A phenylalanine lies exposed on a helix of the target, a SinR family protein from Microbacteriaceae, in a site otherwise rich in aspartates. The binder is an antibody Fv with a heavy and a light chain. Every structure and outcome here reflects how a predictive model sees the interface, and none comes from an experiment.

Target sequence: MAKYLLSYDLSSPVRNYDDLIKHLESTYGADGHVLESVWLIDSQDSIGDVRDAAREFIDANDKLMVVALKENVGHRWATANLDSVSRWFKGH

Starting design: VH: QVQLLESGGKLVKPGGSLRLSCAASGFTFSDFNMIWIRQAPGKGLEWISYIYRGSTFTIYADSLMGRFTISRDNAKNSLYLQMNSLRTEDTAVYYCARRPFGALRYLEDDSDAVHWGQGTLVTVSS VL: DIVMTQSPLSLPVTPGEPASISCRSSQSLQFSEGYYLLEWYLQKPGQSPQLLIYLASNRASGVPDRFSGSGSGTDFTLKISRVEAEDAGVYYCMQYRFVRMTFGGGTKVEIK

Co-folded model of the target and the binder:
């Protein structure tokens, strides 16, 4: 299992955005949707496979990044006005 | 040899239910996204459903109006389509197909190419 | 959903002559620079569709070199340089830029 941060910048709100959200929720869990365009992911998939799966739902003009998070060293976060990040790390 | 074999197509009455199967062999089934496509007699091709290789994510064509359910069992190398509340317009040949994971994968390894089954005929008639 | 428009609907061809089929999409099929997510299929009577071209311009394994695909953005063409009797059937373009793939209406190629 590896932990990732996934984020995107979508140029236009089309049906494909709804499919992207549904894919991310059902594949990785809705509890990781911590900001409108930011996801925490816990998966056995490689970082490249996480990217490639999401790319099937975005336009050529859309931007997507996936960043690996460090494993097995107390998780560190700082947030304002949300608690979903702490809940996610406590459950993963 | 990559093989996909659909089965379960038959004559059913309107309002009935039917489950189609697609047996896969000759490749690592769990690495591929899977789709169902249908073709009504004398008509063109219509994509109807998709299932992610991880089994948890599915999409359906709006034309199905929630009546069909795609599923897969990666341990049995099998894809399924449960069809409920069948209508005469659902009469078609139903194909399963594999899709390569990753849009450019075919350029790296053409053994991951799309492959279609031979189809199974579903007839919905009184 | 992306609408795929094929023309012509029917294409009678004399053996040995070229054929050309047009496919246009309602949105760009660009995946990345130089790569467009469009496939061409041939369906012979009683058979499942067979892949001819992937990524708009790449021939699938075992497809004769008389078949070529071209185009970009929203405008794509399948060409057969010299039509043979075995090329008869219905040709479909298909976009897979998104998971909700869609097909063109088909072009029936008939050998005169």
């Amino acid at each position: 299992m590896a932990k990732y941060l996934l984020s995107y910048d979508l140029s236009s709100p089309v049906r494909n955005y709804d499919d992207l959200i549904k894919h991310l929720e059902s594949t990785y869990g809705a509890d990781g949707h911590v900001l409108e365009s930011v996801w925490l992911i816990d998966s056995q998939d490689s970082i490249g496979d996480v990217r490639d799966a999401a790319r099937e739902f975005i336009d050529a003009n859309d931007k997507l990044m996936v960043v690996a998070l460090k494993e097995n060293v107390g998780h560190r976060w700082a947030t304002a006005n949300l608690d979903s990040v702490s809940r996610w790390f406590k459950g993963h | 040899q990559v093989q996909l074999l659909e089965s379960g197509g038959k004559l059913v009455k309107p309002g009935g239910s039917l489950r189609l199967s697609c047996a896969a062999s000759g490749f690592t089934f769990s690495d591929f996204n899977m789709i169902w496509i249908r073709q009504a007699p004398g008509k063109g091709l219509e994509w109807i459903s998709y299932i992610y290789r991880g089994s948890t994510f599915t999409i359906y064509a709006d034309s199905l109006m929630g009546r069909f359910t795609i599923s897969r069992d990666n341990a049995k190398n099998s894809l399924y389509l449960q069809m409920n509340s069948l209508r005469t317009e659902d009469t078609a040949v139903y194909y399963c197909a594999r899709r390569p994971f990753g849009a450019l994968r075919y350029l790296e390894d053409d053994s991951d190419a799309v492959h279609w089954g031979q189809g199974t005929l579903v007839t919905v008639s009184s | 959903d992306i609408v795929m428009t094929q023309s012509p609907l029917s294409l009678p061809v004399t053996p040995g002559e070229p054929a050309s089929i047009s496919c246009r999409s309602s949105q760009s099929l660009q995946f990345s620079e130089g790569y467009y997510l469009l496939e061409w299929y041939l369906q012979k009577p009683g058979q499942s569709p067979q892949l001819l071209i992937y990524l708009a311009s790449n021939r699938a394994s075992g497809v004769p070199d008389r078949f070529s695909g071209s185009g970009s953005g929203t405008d794509f063409t399948l060409k057969i340089s010299r039509v043979e009797a075995e090329d008869a059937g219905v040709y479909y373009c298909m976009q897979y830029r998104f998971v909700r793939m869609t097909f063109g209406g088909g072009t029936k190629v008939e050998i005169k």

Numbering runs sequentially along each chain. Binder residues are marked heavy or light, and all others belong to the target. At the start, that phenylalanine, target F57, meets heavy F57, light F98 and light V99. Each variant is compared with the parent, the best design so far.

Changing R to G at heavy position 53 makes predicted binding far weaker. In the parent, this CDR-H2 arginine forms salt bridges with target D45 and D49. Glycine has no side chain to pair with either acid, which probably explains why the model cannot place the variant reliably.

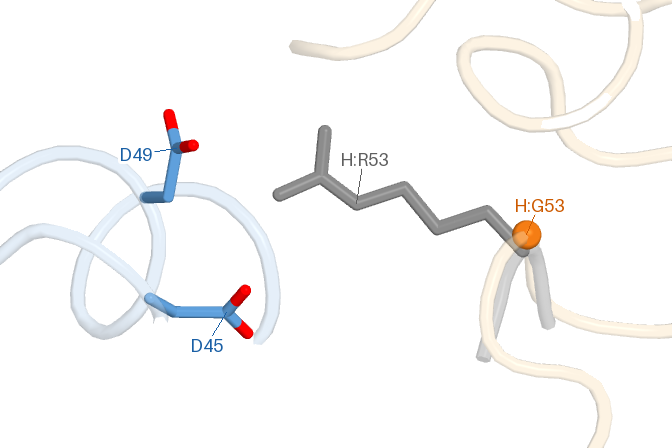
R to G at heavy position 53, overlaid on the parent's pose, with the old side chain gray, the new residue orange and target D45 and D49 blue. These views use one predicted model apiece and draw its polar contacts as dashes; some don't hold up in repeat predictions, and the text doesn't count them.

With R to K at light position 100, the design is far less likely to bind, by the model. The CDR-L3 arginine pairs with target D19, and the variant has no dependable pose. Lysine keeps the charge, so arginine's longer reach or broader hydrogen-bonding group may be what counts.

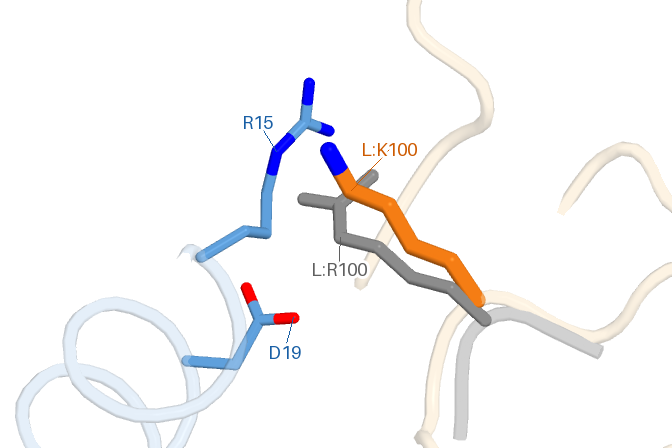
R to K at light position 100, overlaid on the parent's pose, with target R15 and D19.

A variant combining Y to L at heavy position 52 with T to A at heavy position 58 underperforms badly in silico. The tyrosine rests against target H23, T27 and A53 and hydrogen bonds to D45, while the threonine makes no lasting contact. Losing the ring is the likelier reason the docking becomes uncertain, though this variant cannot separate the two changes.

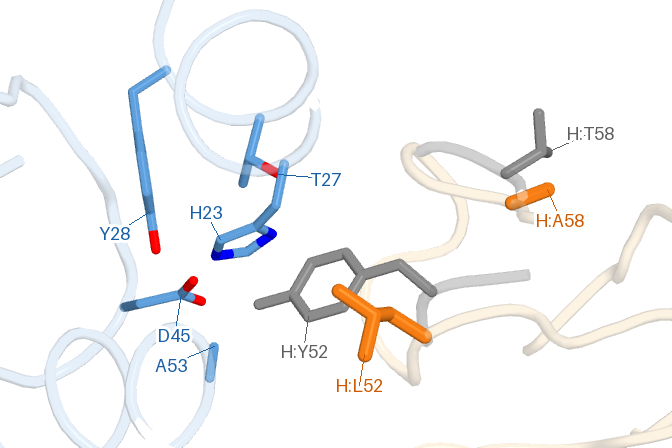
Y to L at heavy position 52 and T to A at heavy position 58, with target H23, T27, D45 and A53.

The change of I to L at heavy position 59, in CDR-H2, is computed to be favorable. Both isomers lie against target D19, so the local contacts do not explain the gain. A salt bridge appears between light D1 and target R15, perhaps through a small shift in how the Fv sits. This variant becomes the parent.

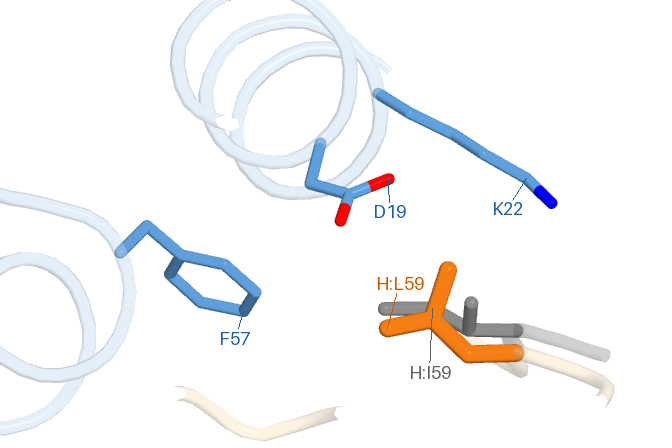
I to L at heavy position 59, near target D19, K22 and F57.

Together, T to W at heavy position 58 and F to Y at light position 98 are expected to reduce affinity. The tryptophan loses the threonine's backbone hydrogen bond to target K22, and heavy T56 loses its own to S26. The tyrosine hydrogen bonds to D19 and the N16 backbone and stays on target F57, but gives up packing against I58 and D59. New polar contacts, including some to E56, apparently do not compensate, and either change could be responsible.

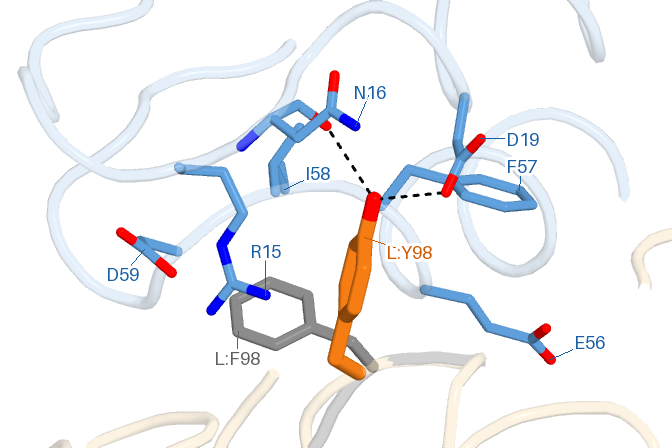
F to Y at light position 98, with target N16, D19, F57, I58 and D59.

On its own, F to L at light position 98 is computed to be highly unfavorable. The phenylalanine spreads across target N16, F57, I58 and D59, whereas leucine only grazes E56. Heavy D62 and light R100 also lose contact with target R15. Hydrophobicity alone seems insufficient where a flat ring covers so much surface.

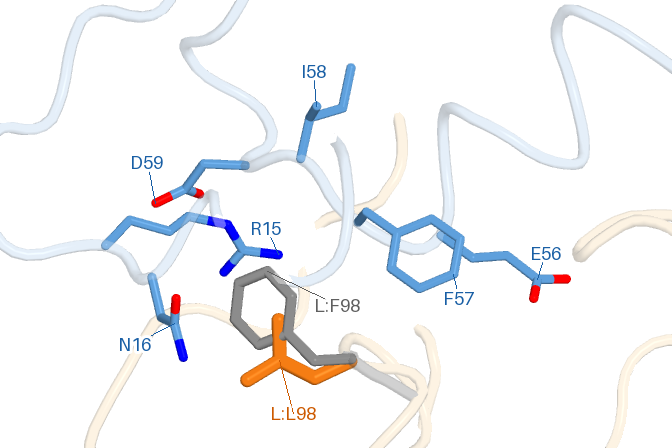
F to L at light position 98, with target N16 and E56 through D59.

Predicted binding is much weaker after Y to Q at heavy position 52. Glutamine can hydrogen bond, but it lacks the aromatic face that tyrosine sets against target H23, T27 and A53, and no reliable complex emerges. As with the earlier leucine, this suggests that the ring matters.

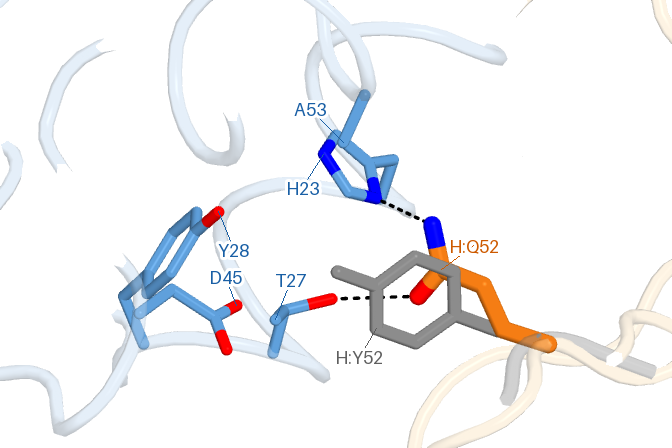
Y to Q at heavy position 52, beside target H23, T27, D45 and A53.

In CDR-H3, R to I at heavy position 105 is expected to reduce affinity sharply. The arginine only brushes target D49, yet without it the model finds no convincing pose. So light a contact does not account for the result, though charge near the acidic helix or the shape of the loop might.

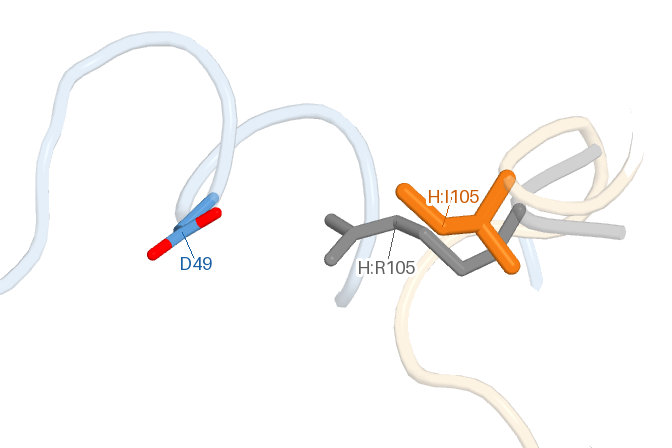
R to I at heavy position 105, with target D49.

The variant with Q to L at light position 30 and R to Y at light position 97 outperforms the parent in silico. Leucine sits against target A60, as glutamine does. Tyrosine stays against D59 and hydrogen bonds to it, replacing arginine's bond to the I58 backbone. Salt bridges to target R15 disappear, but backbone hydrogen bonds form from heavy G102 and heavy A103 to E56, and from light F31 to A60. The loops may be seating better, though neither change can be credited alone. Both are carried forward.

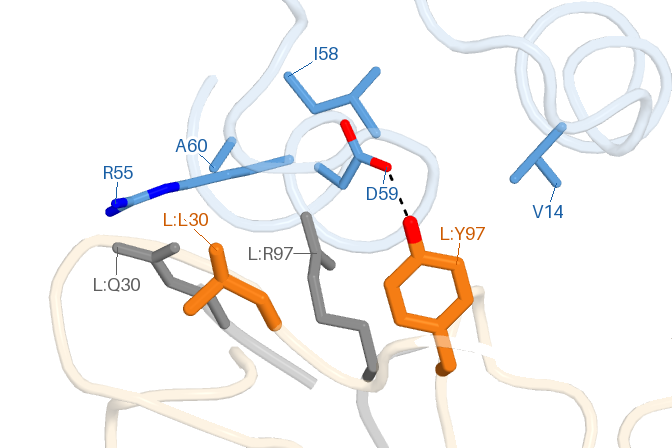
Q to L at light position 30 and R to Y at light position 97, with target I58, D59 and A60.

By the model, F to R at heavy position 57 leaves the design much less likely to bind. The parent's ring nestles among target K22, H23 and F57, and the variant cannot be docked with confidence. Arginine probably fits this patch poorly, removing aromatic packing and bringing positive charge close to a lysine.

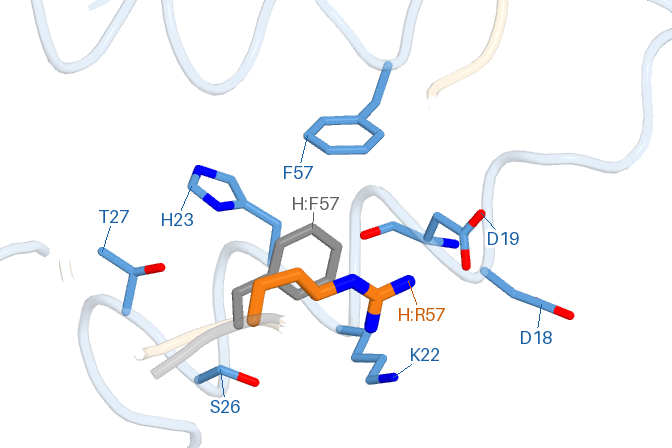
F to R at heavy position 57, overlaid on the parent's pose, with target K22, H23 and F57.

Changing F to N at heavy position 101 weakens predicted binding. This CDR-H3 phenylalanine lies on target D49 and A53, while asparagine merely skims D49, D52 and E56. The smaller, polar side chain seems unable to cover the helix around the alanine.

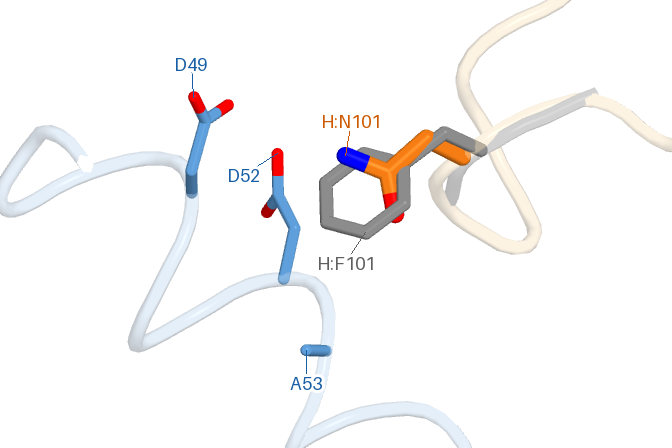
F to N at heavy position 101, with target D49, D52 and A53.

Next, Y to N at light position 97 is expected to enhance affinity. Asparagine gives up the tyrosine's contacts with target D59 and makes no consistent ones of its own. Elsewhere, light F98 gains a backbone hydrogen bond with E56, heavy T56 packs against T27, and heavy F101 reaches D52. The benefit looks indirect, possibly because neighboring residues can settle closer. This variant is the new parent.

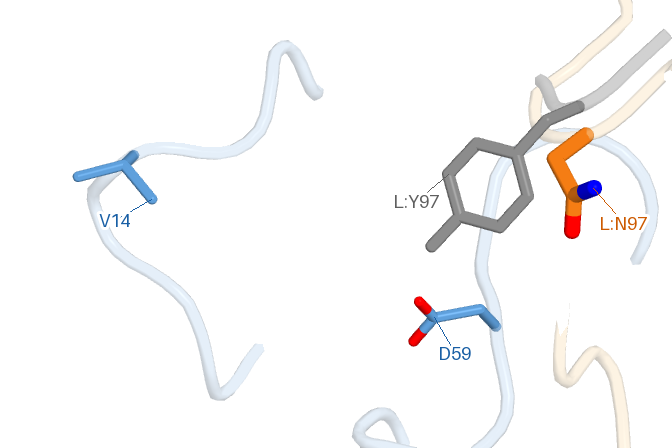
Y to N at light position 97, near target V14 and D59.

Pairing F to K at heavy position 101 with L to A at light position 30 is computed to be unfavorable. Lysine forms a salt bridge with target D49 but leaves D52 and A53, and heavy R53 loses its own bridge to D49, so the two bases may compete. Alanine makes a backbone hydrogen bond with A60, while heavy G102 loses its bond to E56. The cost cannot be assigned to one change.

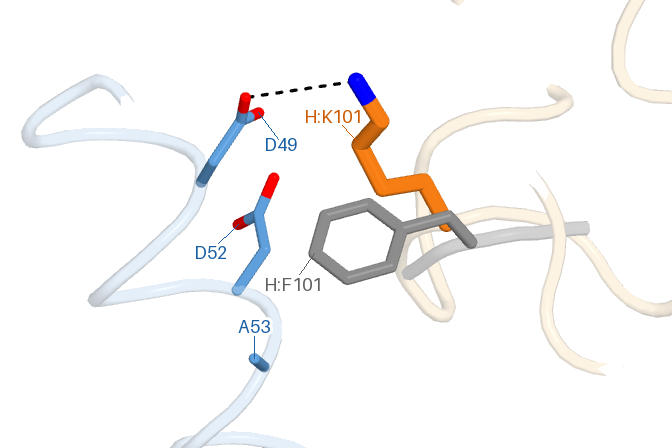
F to K at heavy position 101, with target D49, D52 and A53.

Predicted binding is essentially unchanged by T to Q at heavy position 56. Threonine hydrogen bonds to target S26 and T27, and glutamine packs against both instead. Heavy F57 and heavy F101 each lose some packing, but the position appears to tolerate the exchange. The parent keeps its threonine.

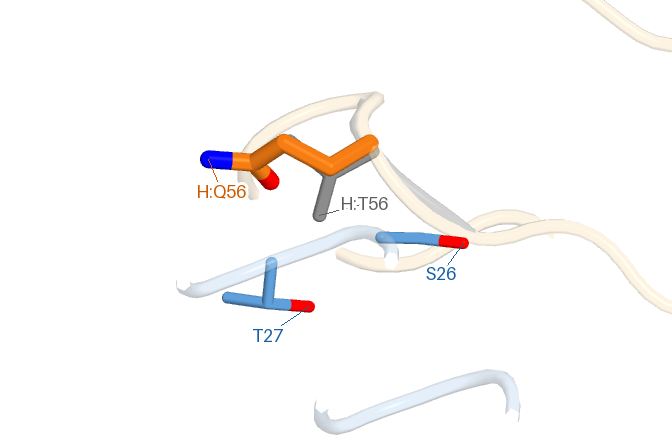
T to Q at heavy position 56, beside target S26 and T27.

A variant with F to H at heavy position 101 underperforms in silico. Histidine keeps the contact with target A53 but loses D49 and D52. A smaller, more polar ring seems only a partial substitute for phenylalanine.

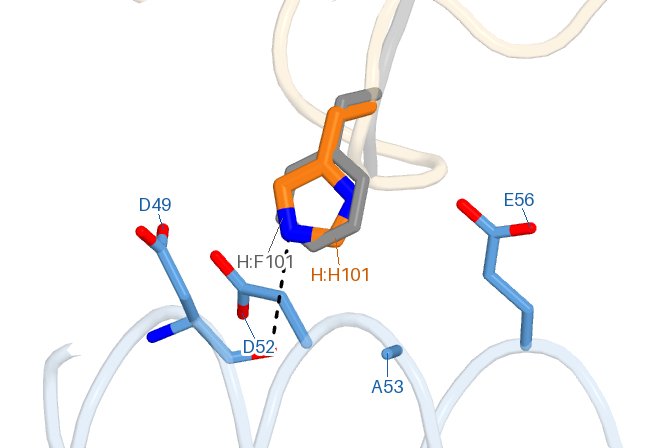
F to H at heavy position 101, with target D49, D52, A53 and E56.

Combining Y to R at heavy position 52 with F to S at heavy position 101 is expected to reduce affinity greatly. Arginine hydrogen bonds to target H23 and T27 in place of the tyrosine's packing on H23 and A53, and serine holds no stable contact. Heavy R53 also loses its salt bridges to D45 and D49. Removing both rings may unseat this side of the interface, although their separate shares are unknown.

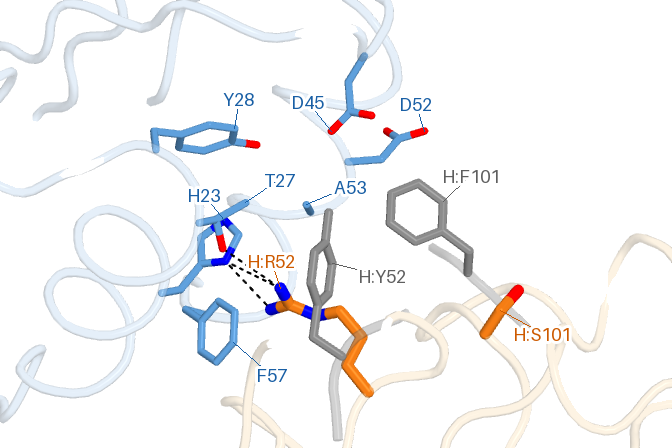
Y to R at heavy position 52 and F to S at heavy position 101, with target H23, T27, D45, D52 and A53.

The best design overall carries I to L at heavy position 59, Q to L at light position 30, and R to N, by way of Y, at light position 97. Its predicted binding is far stronger than that of the starting design, and its interface is modelled with confidence.

Final design: VH: QVQLLESGGKLVKPGGSLRLSCAASGFTFSDFNMIWIRQAPGKGLEWISYIYRGSTFTLYADSLMGRFTISRDNAKNSLYLQMNSLRTEDTAVYYCARRPFGALRYLEDDSDAVHWGQGTLVTVSS VL: DIVMTQSPLSLPVTPGEPASISCRSSQSLLFSEGYYLLEWYLQKPGQSPQLLIYLASNRASGVPDRFSGSGSGTDFTLKISRVEAEDAGVYYCMQYNFVRMTFGGGTKVEIK

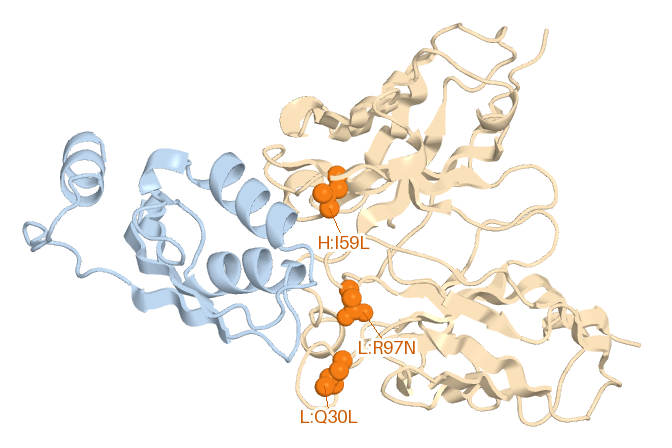
The final complex, with the target pale blue, the binder pale orange and the side chains that differ from the start as orange spheres.

Against this target, the predictions favor aromatic packing flanked by arginines. The rings are heavy Y52 on target H23 and A53, heavy F57 and light F98 around target F57, and heavy F101 across D49, D52 and A53. Heavy R53 pairs with D45 and D49, and light R100 with D19, where lysine is no substitute. Heavy R105 is also worth keeping despite its slight contact.

Around this core, the model prefers leucine at heavy position 59 and asparagine at light position 97, with leucine at light position 30 supported only as part of a pair. These choices accompany backbone hydrogen bonds to target E56 and A60. Heavy position 56 accepts threonine or glutamine. The predictions argue against removing the arginines, shrinking the rings, or trading their packing for an extra hydrogen bond or salt bridge, even on so acidic a surface.